A nanobody against a Chloroflexota cyclase

Our target is a cyclase from a Chloroflexota bacterium, possibly a single domain of it: MVKVIVQHRVIDYDRWLPVFTDHESVRRRHGAIGHSISREIADRNSVVIVNEFATVDGARAFSQDPSLPAAMAAGGVDGVPHVWIADDAETRTY

Our starting binder is this nanobody: QVQLQESGGGLVQAGGSLRLSCAGSGRMSDFKWTAWFRQAPGKEREFVSSIQNEEGTPVYRDSVKGRFTIARDNAANAVYLQMNSLKPEDTAVYYCAAGDDFFSFAYWGQGTQVTVSS

Predicted complex (target, then binder):
């Protein structure tokens, strides 16, 4: 499993969320199989998204999709995203 | 190593216009994206506009749509930001960025100051 982890600020979370949701077909086209959204405790407009992809090639293709700039602008992304693309090394539940 | 240099900043009255340019030491068309960001004092750097270098498709932040135009000129090896109907809230340092991955621009300029007085 490959994770694309994104952190960015948004102007308004409630406006951002529908845009993120509507962009799901693009993520799935590149092999996304799920996601989680977290909001920073100290800054509720700082959002951390963990996307799960089947392959590294799919994750990279998503990061280069031509629809991303428009989606980020429409969702009110208010800064430079911070992104990590990583393989799962370990998952454990306590 | 690509170096990006912005130019065209300055002081302008509200309602006025400026044209920013971004030029690189390498071929600008070698990157998938060129984008403009801006940073006002005490604020985070924010997206302004981008252009997809192959097809020339522009994208704009909502607050600048209809006022700003991004364009590329491959013969001049430059990307421009035409800024019309400027407002005091457009005051910022404007940065040019380039890369192949929209989430992570690899190359950044040093910035050019735009100041809009009322």
């Amino acid at each position: 499993m490959v994770k694309v982890i994104v952190q960015h600020r948004v102007i308004d979370y409630d406006r951002w969320l529908p845009v993120f949701t509507d962009h799901e077909s693009v993520r799935r086209r590149h092999g996304a199989i799920g996601h989680s959204i977290s909001r920073e405790i100290a800054d509720r407009n700082s959002v951390v998204i963990v996307n799960e992809f089947a392959t590294v090639d799919g994750a990279r293709a998503f990061s280069q999709d031509p629809s991303l700039p428009a989606a980020m602008a429409a969702g009110g992304v208010d800064g430079v995203p911070h992104v990590w693309i990583a393989d799962d090394a370990e998952t454990r539940t306590y | 190593q690509v170096q990006l240099q912005e130019s065209g900043g300055g002081l302008v009255q509200a309602g006025g216009s400026l044209r920013l340019s971004c030029a690189g030491s390498g071929r600008m068309s070698d990157f998938k994206w060129t984008a403009w960001f801006r940073q006002a004092p005490g604020k985070e750097r924010e997206f302004v506009s981008s252009i997809q270098n192959e097809e020339g498709t522009p994208v704009y932040r909502d607050s600048v749509k209809g006022r700003f135009t991004i364009a590329r000129d491959n013969a001049a090896n430059a990307v421009y930001l035409q800024m019309n109907s400027l407002k005091p809230e457009d005051t910022a340092v404007y940065y040019c960025a380039a890369g192949d991955d929209f989430f992570s621009f690899a190359y950044w300029g040093q910035g050019t100051q735009v100041t809009v007085s009322s």

The site combines helical residues of the target, including F62 to Q64, L68 to A70 and M72, with strand residues such as V6 and V83 and the loop from D78 to P81. At the outset, the binder's CDR3 places F102 and F103 against a largely hydrophobic patch here, while D101 hydrogen-bonds to target S63. CDR1 and CDR2 cover the stretch from Q64 to A70, and the framework meets D78 and V80. Numbering runs sequentially along each chain, with no antibody scheme.

Every structure and outcome here is computed, and none rests on measurement. Each trial mutates the best design so far, which we call the template.

Trial 1 introduces F102W and F103Y into CDR3, and together they are a neutral change for predicted binding. Binder W102 keeps the backbone hydrogen bond to target S63 and adds L68 to its neighbours P69 and M72. Binder Y103 retains the old contacts with F62, S63, L68, M72, P81 and V83, and also reaches V6. The larger rings touch more of the target to no apparent benefit, so the template stays.

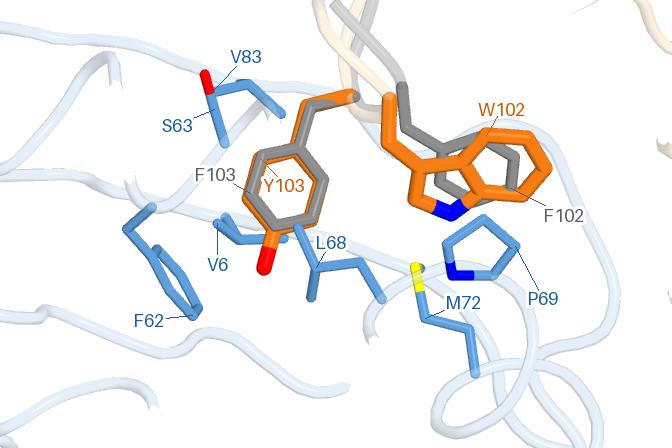
F102W and F103Y near target S63, L68, M72 and V83, with old side chains in gray, new ones in orange and target residues in blue. Throughout, dashed lines are the polar contacts of just the one model drawn; some don't hold up in repeat predictions, and the text doesn't count them.

In trial 2, the binder bearing Q52L and V59D in CDR2 is predicted to stick far worse than the template. Binder Q52 only grazed target P66, while V59 rested on P69 and A70. The variant has no reliable modelled placement, so we cannot read its contacts. A carboxylate against proline and alanine is plausibly costly, but either mutation could be responsible.

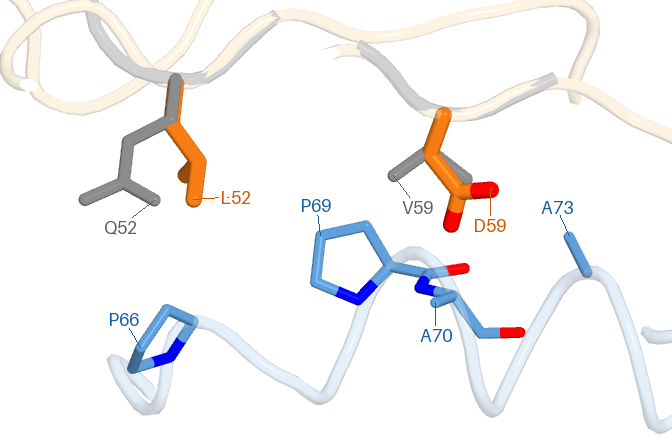
V59D and Q52L laid onto the template's pose, near target P66, P69, A70 and A73.

For trial 3, the variant combining S50T in CDR2 with F103L in CDR3 is predicted to be much the stronger binder. Threonine's extra methyl group turns a glancing approach to target P69 into real packing. Binder L103 gives up target F62 but keeps S63, L68, M72, P81 and V83, and perhaps fits among them more comfortably than a rigid ring. We cannot divide the credit, and both mutations enter the template.

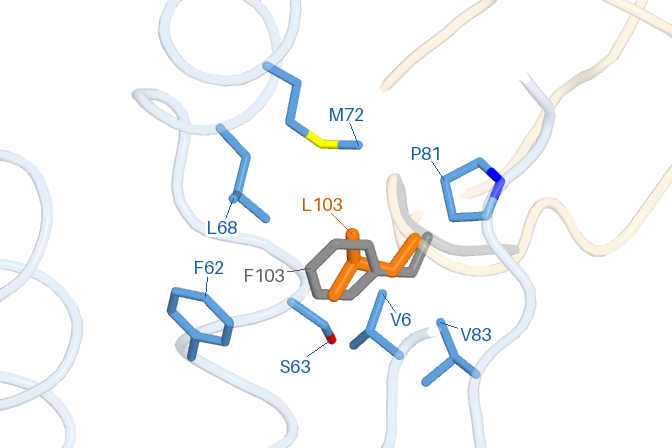
F103L among target V6, F62, S63, L68, M72, P81 and V83.

The thing to know about trial 4, L103K, is that it greatly weakens the predicted interaction. The leucine sat among target L68, M72, P81 and V83, whereas the lysine variant yields no trustworthy pose. The likely reason is that a charged amine must shed water to enter this patch, and these residues offer no opposite charge in return.

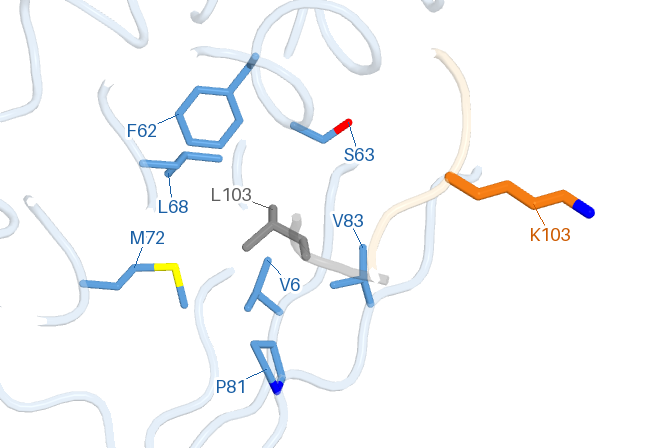
L103K laid onto the template's pose, near target L68, M72, P81 and V83.

In terms of predicted binding, L103P in trial 5 makes the binder far inferior to the template. Proline still meets target M72, P81 and V83, but loses S63 and L68. New hydrogen bonds from binder Q52 and D100 to target Q64 do not rescue it. Presumably proline is too short to span the patch, and its constrained backbone may also distort CDR3.

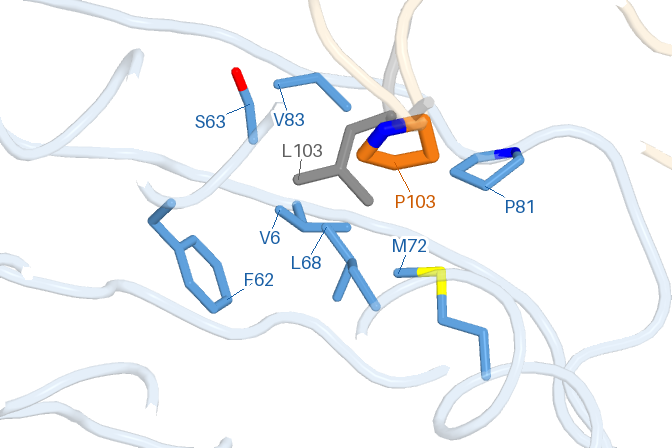
L103P near target S63, L68, M72, P81 and V83.

Introduced together in trial 6, L103F and S104T are a large setback for predicted binding. The restored phenylalanine touches the same target residues as leucine did, and binder position 104 has no lasting contact as either serine or threonine. The contacts therefore do not explain the loss. It fits the idea that leucine mattered in trial 3, although S104T clouds the comparison.

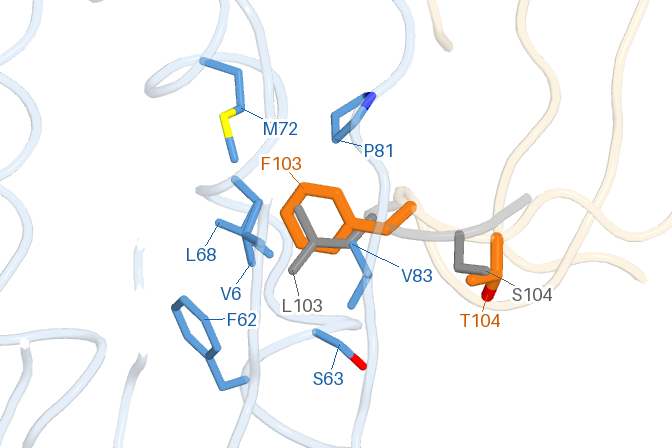
L103F and S104T, with target L68, M72, P81 and V83 among the residues drawn.

In trial 7, the binder bearing D100R in CDR3 is expected to stick worse than the template. The aspartate only brushed target S63 and Q64, and arginine only brushes Q64. Elsewhere, though, binder F102 loses its backbone hydrogen bond to S63, and binder W33 loses Q64 and D65, despite added packing by binder D101 and L103. This suggests that D100 helps position the loops.

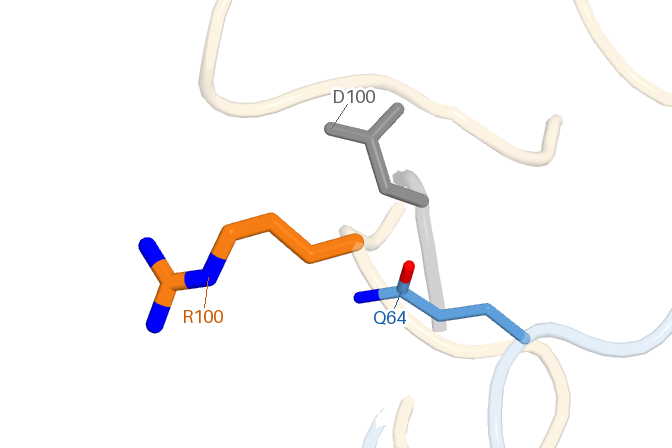
D100R beside target Q64.

Trial 8 builds the D100G variant from the same template, and it is the weaker binder in the prediction. Glycine scarcely reaches target Q64. Binder W33 again loses Q64 and D65, and binder L103 comes away from S63. Since removing the side chain hurts as well, arginine's bulk and charge are unlikely to be the whole story, and a supporting role for aspartate fits both results.

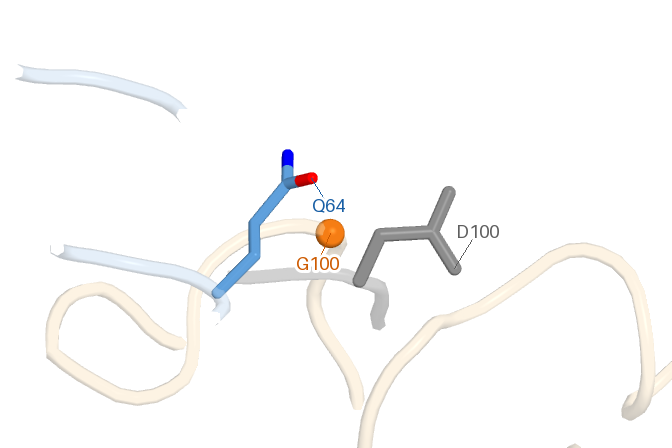
D100G beside target Q64.

Trial 9 pairs W33S in CDR1 with D101H in CDR3, which weakens the modelled interaction. The tryptophan covered target Q64, D65, P66 and P69, and serine holds none of them. Histidine replaces the hydrogen bond to target S63 with a faint touch on S63 and Q64. Binder F37 gains target P81, but either of the losses could outweigh that.

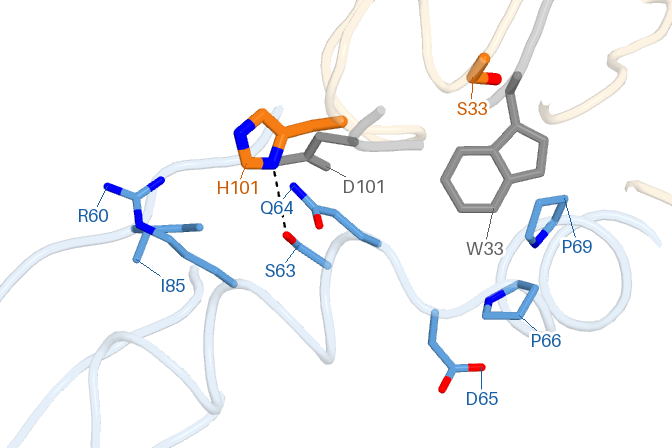
W33S and D101H near target S63, Q64, D65, P66 and P69.

In trial 10, S104R makes the binder superior to the template in predicted binding. Where serine had no stable contact, arginine lies against target V83 and hydrogen-bonds to its backbone, and binder F102 gains target L68. A long side chain with a donor at its tip seems well suited to reaching this strand. S104R is carried forward.

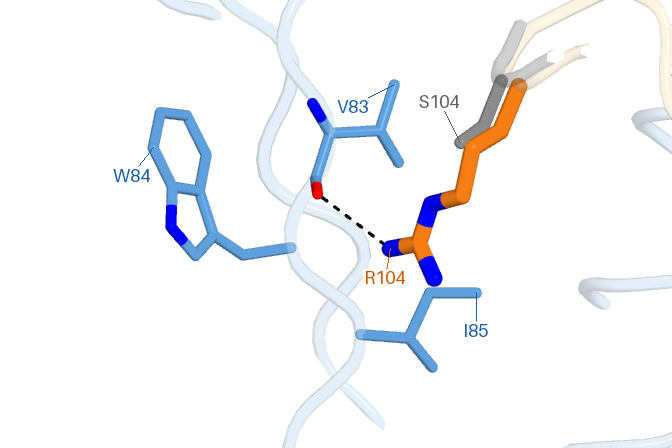
S104R beside target V83, W84 and I85.

Introduced in trial 11, V59Y and L103M are a setback for predicted binding. Binder Y59 rests on target P69 and A70, just as valine did. In this template L103 contacts target S63, L68 and M72, and methionine extends that to V6 and V83. The contacts give no reason for the decline, and we cannot assign it to either mutation.

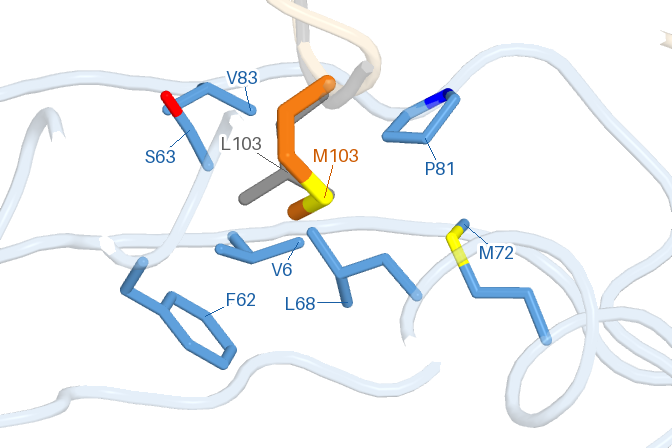
L103M near target V6, S63, L68, M72 and V83.

In trial 12, the binder bearing R104K is predicted to stick about as well as the template. Lysine only skims target V83, without arginine's hydrogen bond, and the salt bridge from binder R61 to target D78 also disappears. So that hydrogen bond looks dispensable, and what helps at 104 may be the length or positive charge the two residues share. The template keeps arginine.

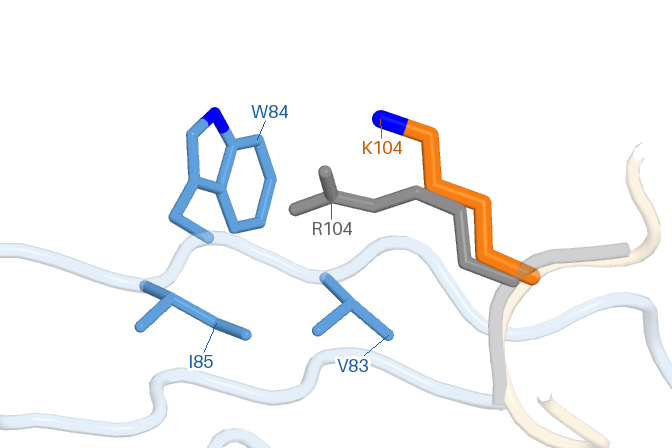
R104K beside target V83, W84 and I85.

For trial 13, the variant carrying F102W alone is computed to be the weaker binder. Tryptophan keeps phenylalanine's backbone hydrogen bond to target S63 and its packing on L68, P69 and M72, while binder L103 gains P81. Nothing in these contacts accounts for the drop. The neutral result in trial 1 came with a different template and a second mutation, so it need not transfer.

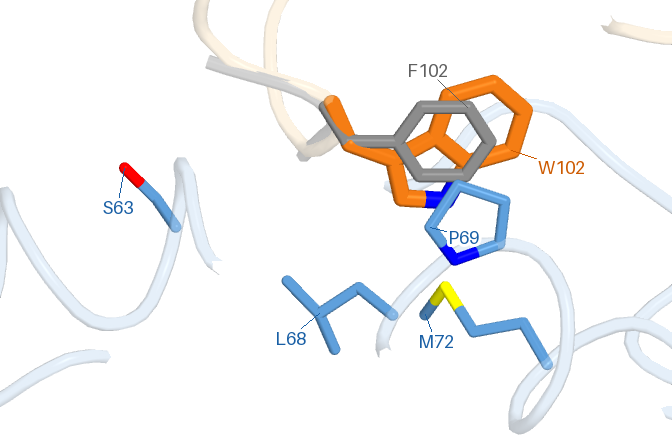
F102W against target S63, L68, P69 and M72.

The thing to know about trial 14, F102L, is that it sharply weakens the predicted interaction. Once more, the bond to target S63 and the contacts with L68, P69 and M72 all survive. We can only infer that the quality of the fit matters: a flat phenyl ring may cover this helical surface better than either a branched leucine or a wider indole.

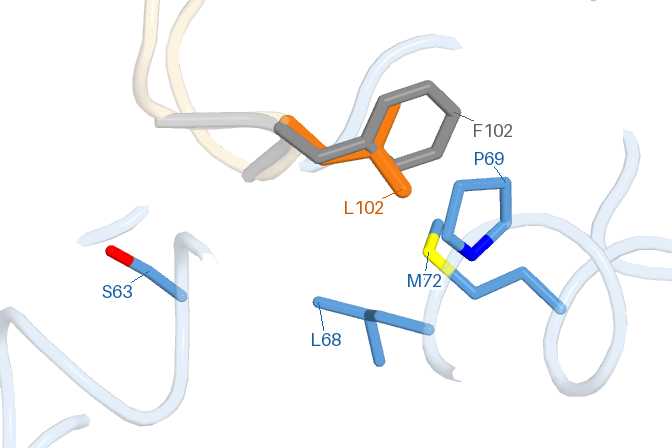
F102L against target S63, L68, P69 and M72.

In trial 15, E54I in CDR2 leaves the binder on par with the template for predicted binding. Neither glutamate nor isoleucine makes a sustained contact with the target. That probably explains why so large a change in chemistry matters so little, and the mutation is not kept.

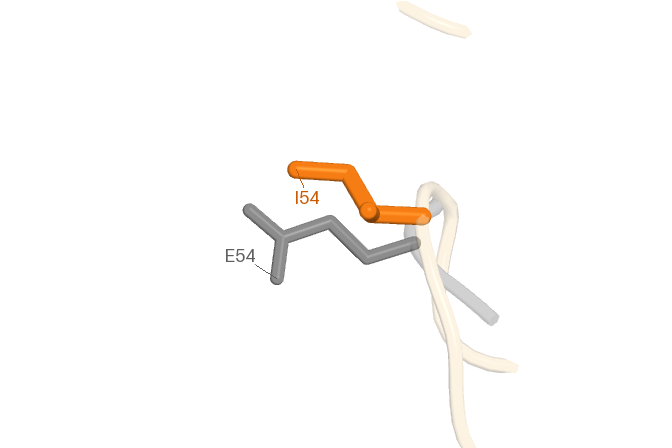
E54I, with no target residue close enough to be drawn.

Introduced in trial 16, D101N is a setback for modelled binding. Asparagine still lies against target S63, but the hydrogen bond is gone. Binder E46 also moves against target D78, a like charge. A carboxylate probably accepts a hydrogen bond from the serine better than an amide does, which agrees with the loss of that bond to histidine in trial 9.

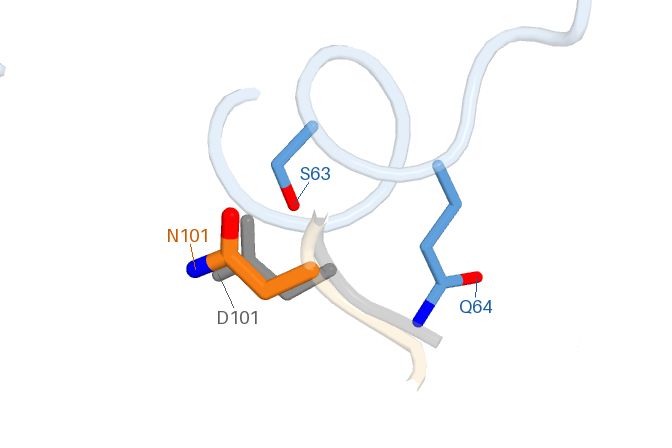
D101N beside target S63 and Q64.

In trial 17, the binder bearing W33F is predicted to stick better than the template. Tryptophan here touched target D65 and P69, while phenylalanine touches Q64 and P69. Binder Q52 now settles against target P66 and hydrogen-bonds to its backbone. The smaller ring may make room for CDR2 while preserving the packing that serine lacked in trial 9. W33F joins the template.

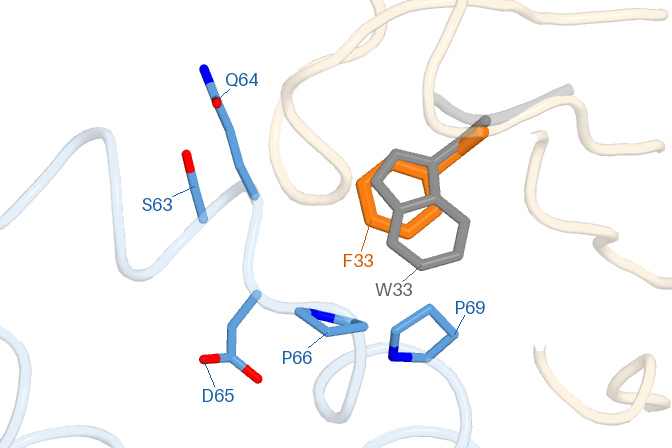
W33F near target Q64, D65, P66 and P69.

Trial 18 builds the K32S variant in CDR1, and it is predicted to be by far the weaker binder. Lysine lay along target Q64, whereas serine makes no persistent contact. Binder F33 and D100 lose Q64 as well, and added packing of binder D101 on target S63 does not compensate. The long lysine side chain appears to hold together the contacts around Q64, and it stays.

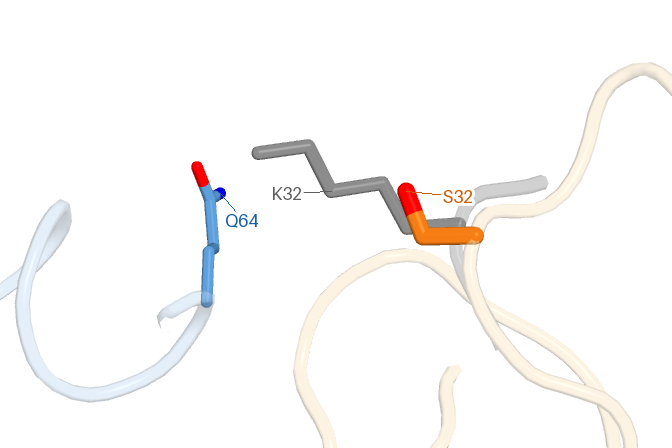
K32S beside target Q64.

The best design overall is thus the one from trial 17, carrying W33F, S50T, F103L and S104R. It has a confidently modelled interface and is predicted to bind far better than the starting nanobody: QVQLQESGGGLVQAGGSLRLSCAGSGRMSDFKFTAWFRQAPGKEREFVSTIQNEEGTPVYRDSVKGRFTIARDNAANAVYLQMNSLKPEDTAVYYCAAGDDFLRFAYWGQGTQVTVSS

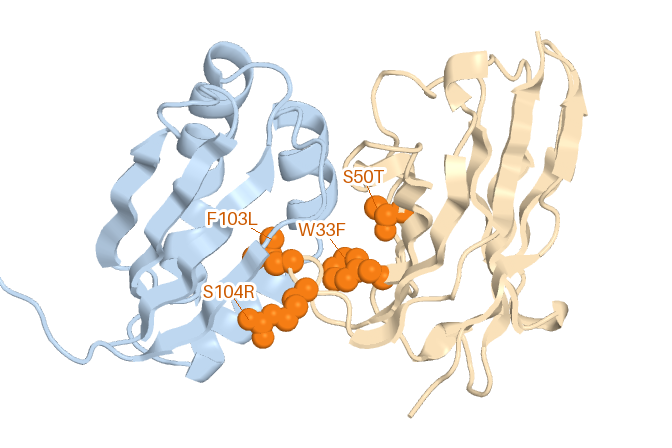
The whole final complex, with the target in pale blue, the binder in pale orange and the side chains that differ from the start as orange spheres.

So what does this target want? The predictions favor a closely fitted hydrophobic pair in CDR3, against target L68, P69 and M72. That means phenylalanine at binder position 102 and most likely leucine at 103. Beside them they favor aspartate at 101 to bond with target S63, aspartate at 100, apparently to support the loops, and arginine or lysine at 104, near target V83.

Around target Q64 to A70, they favor keeping binder K32 and placing phenylalanine at 33. Binder T50, Q52 and V59 complete that surface, though each was changed only alongside another mutation. The framework adds packing on target V80 and salt bridges from binder R61 and D62 to target D78 and R15, none of which was tested directly.

The predictions argue against lysine or proline at binder position 103, leucine or tryptophan at 102, serine at 32, and the replacements tried for either CDR3 aspartate. They also caution against adding bulk simply to touch more of the target, because on this surface a close fit seems to count for more.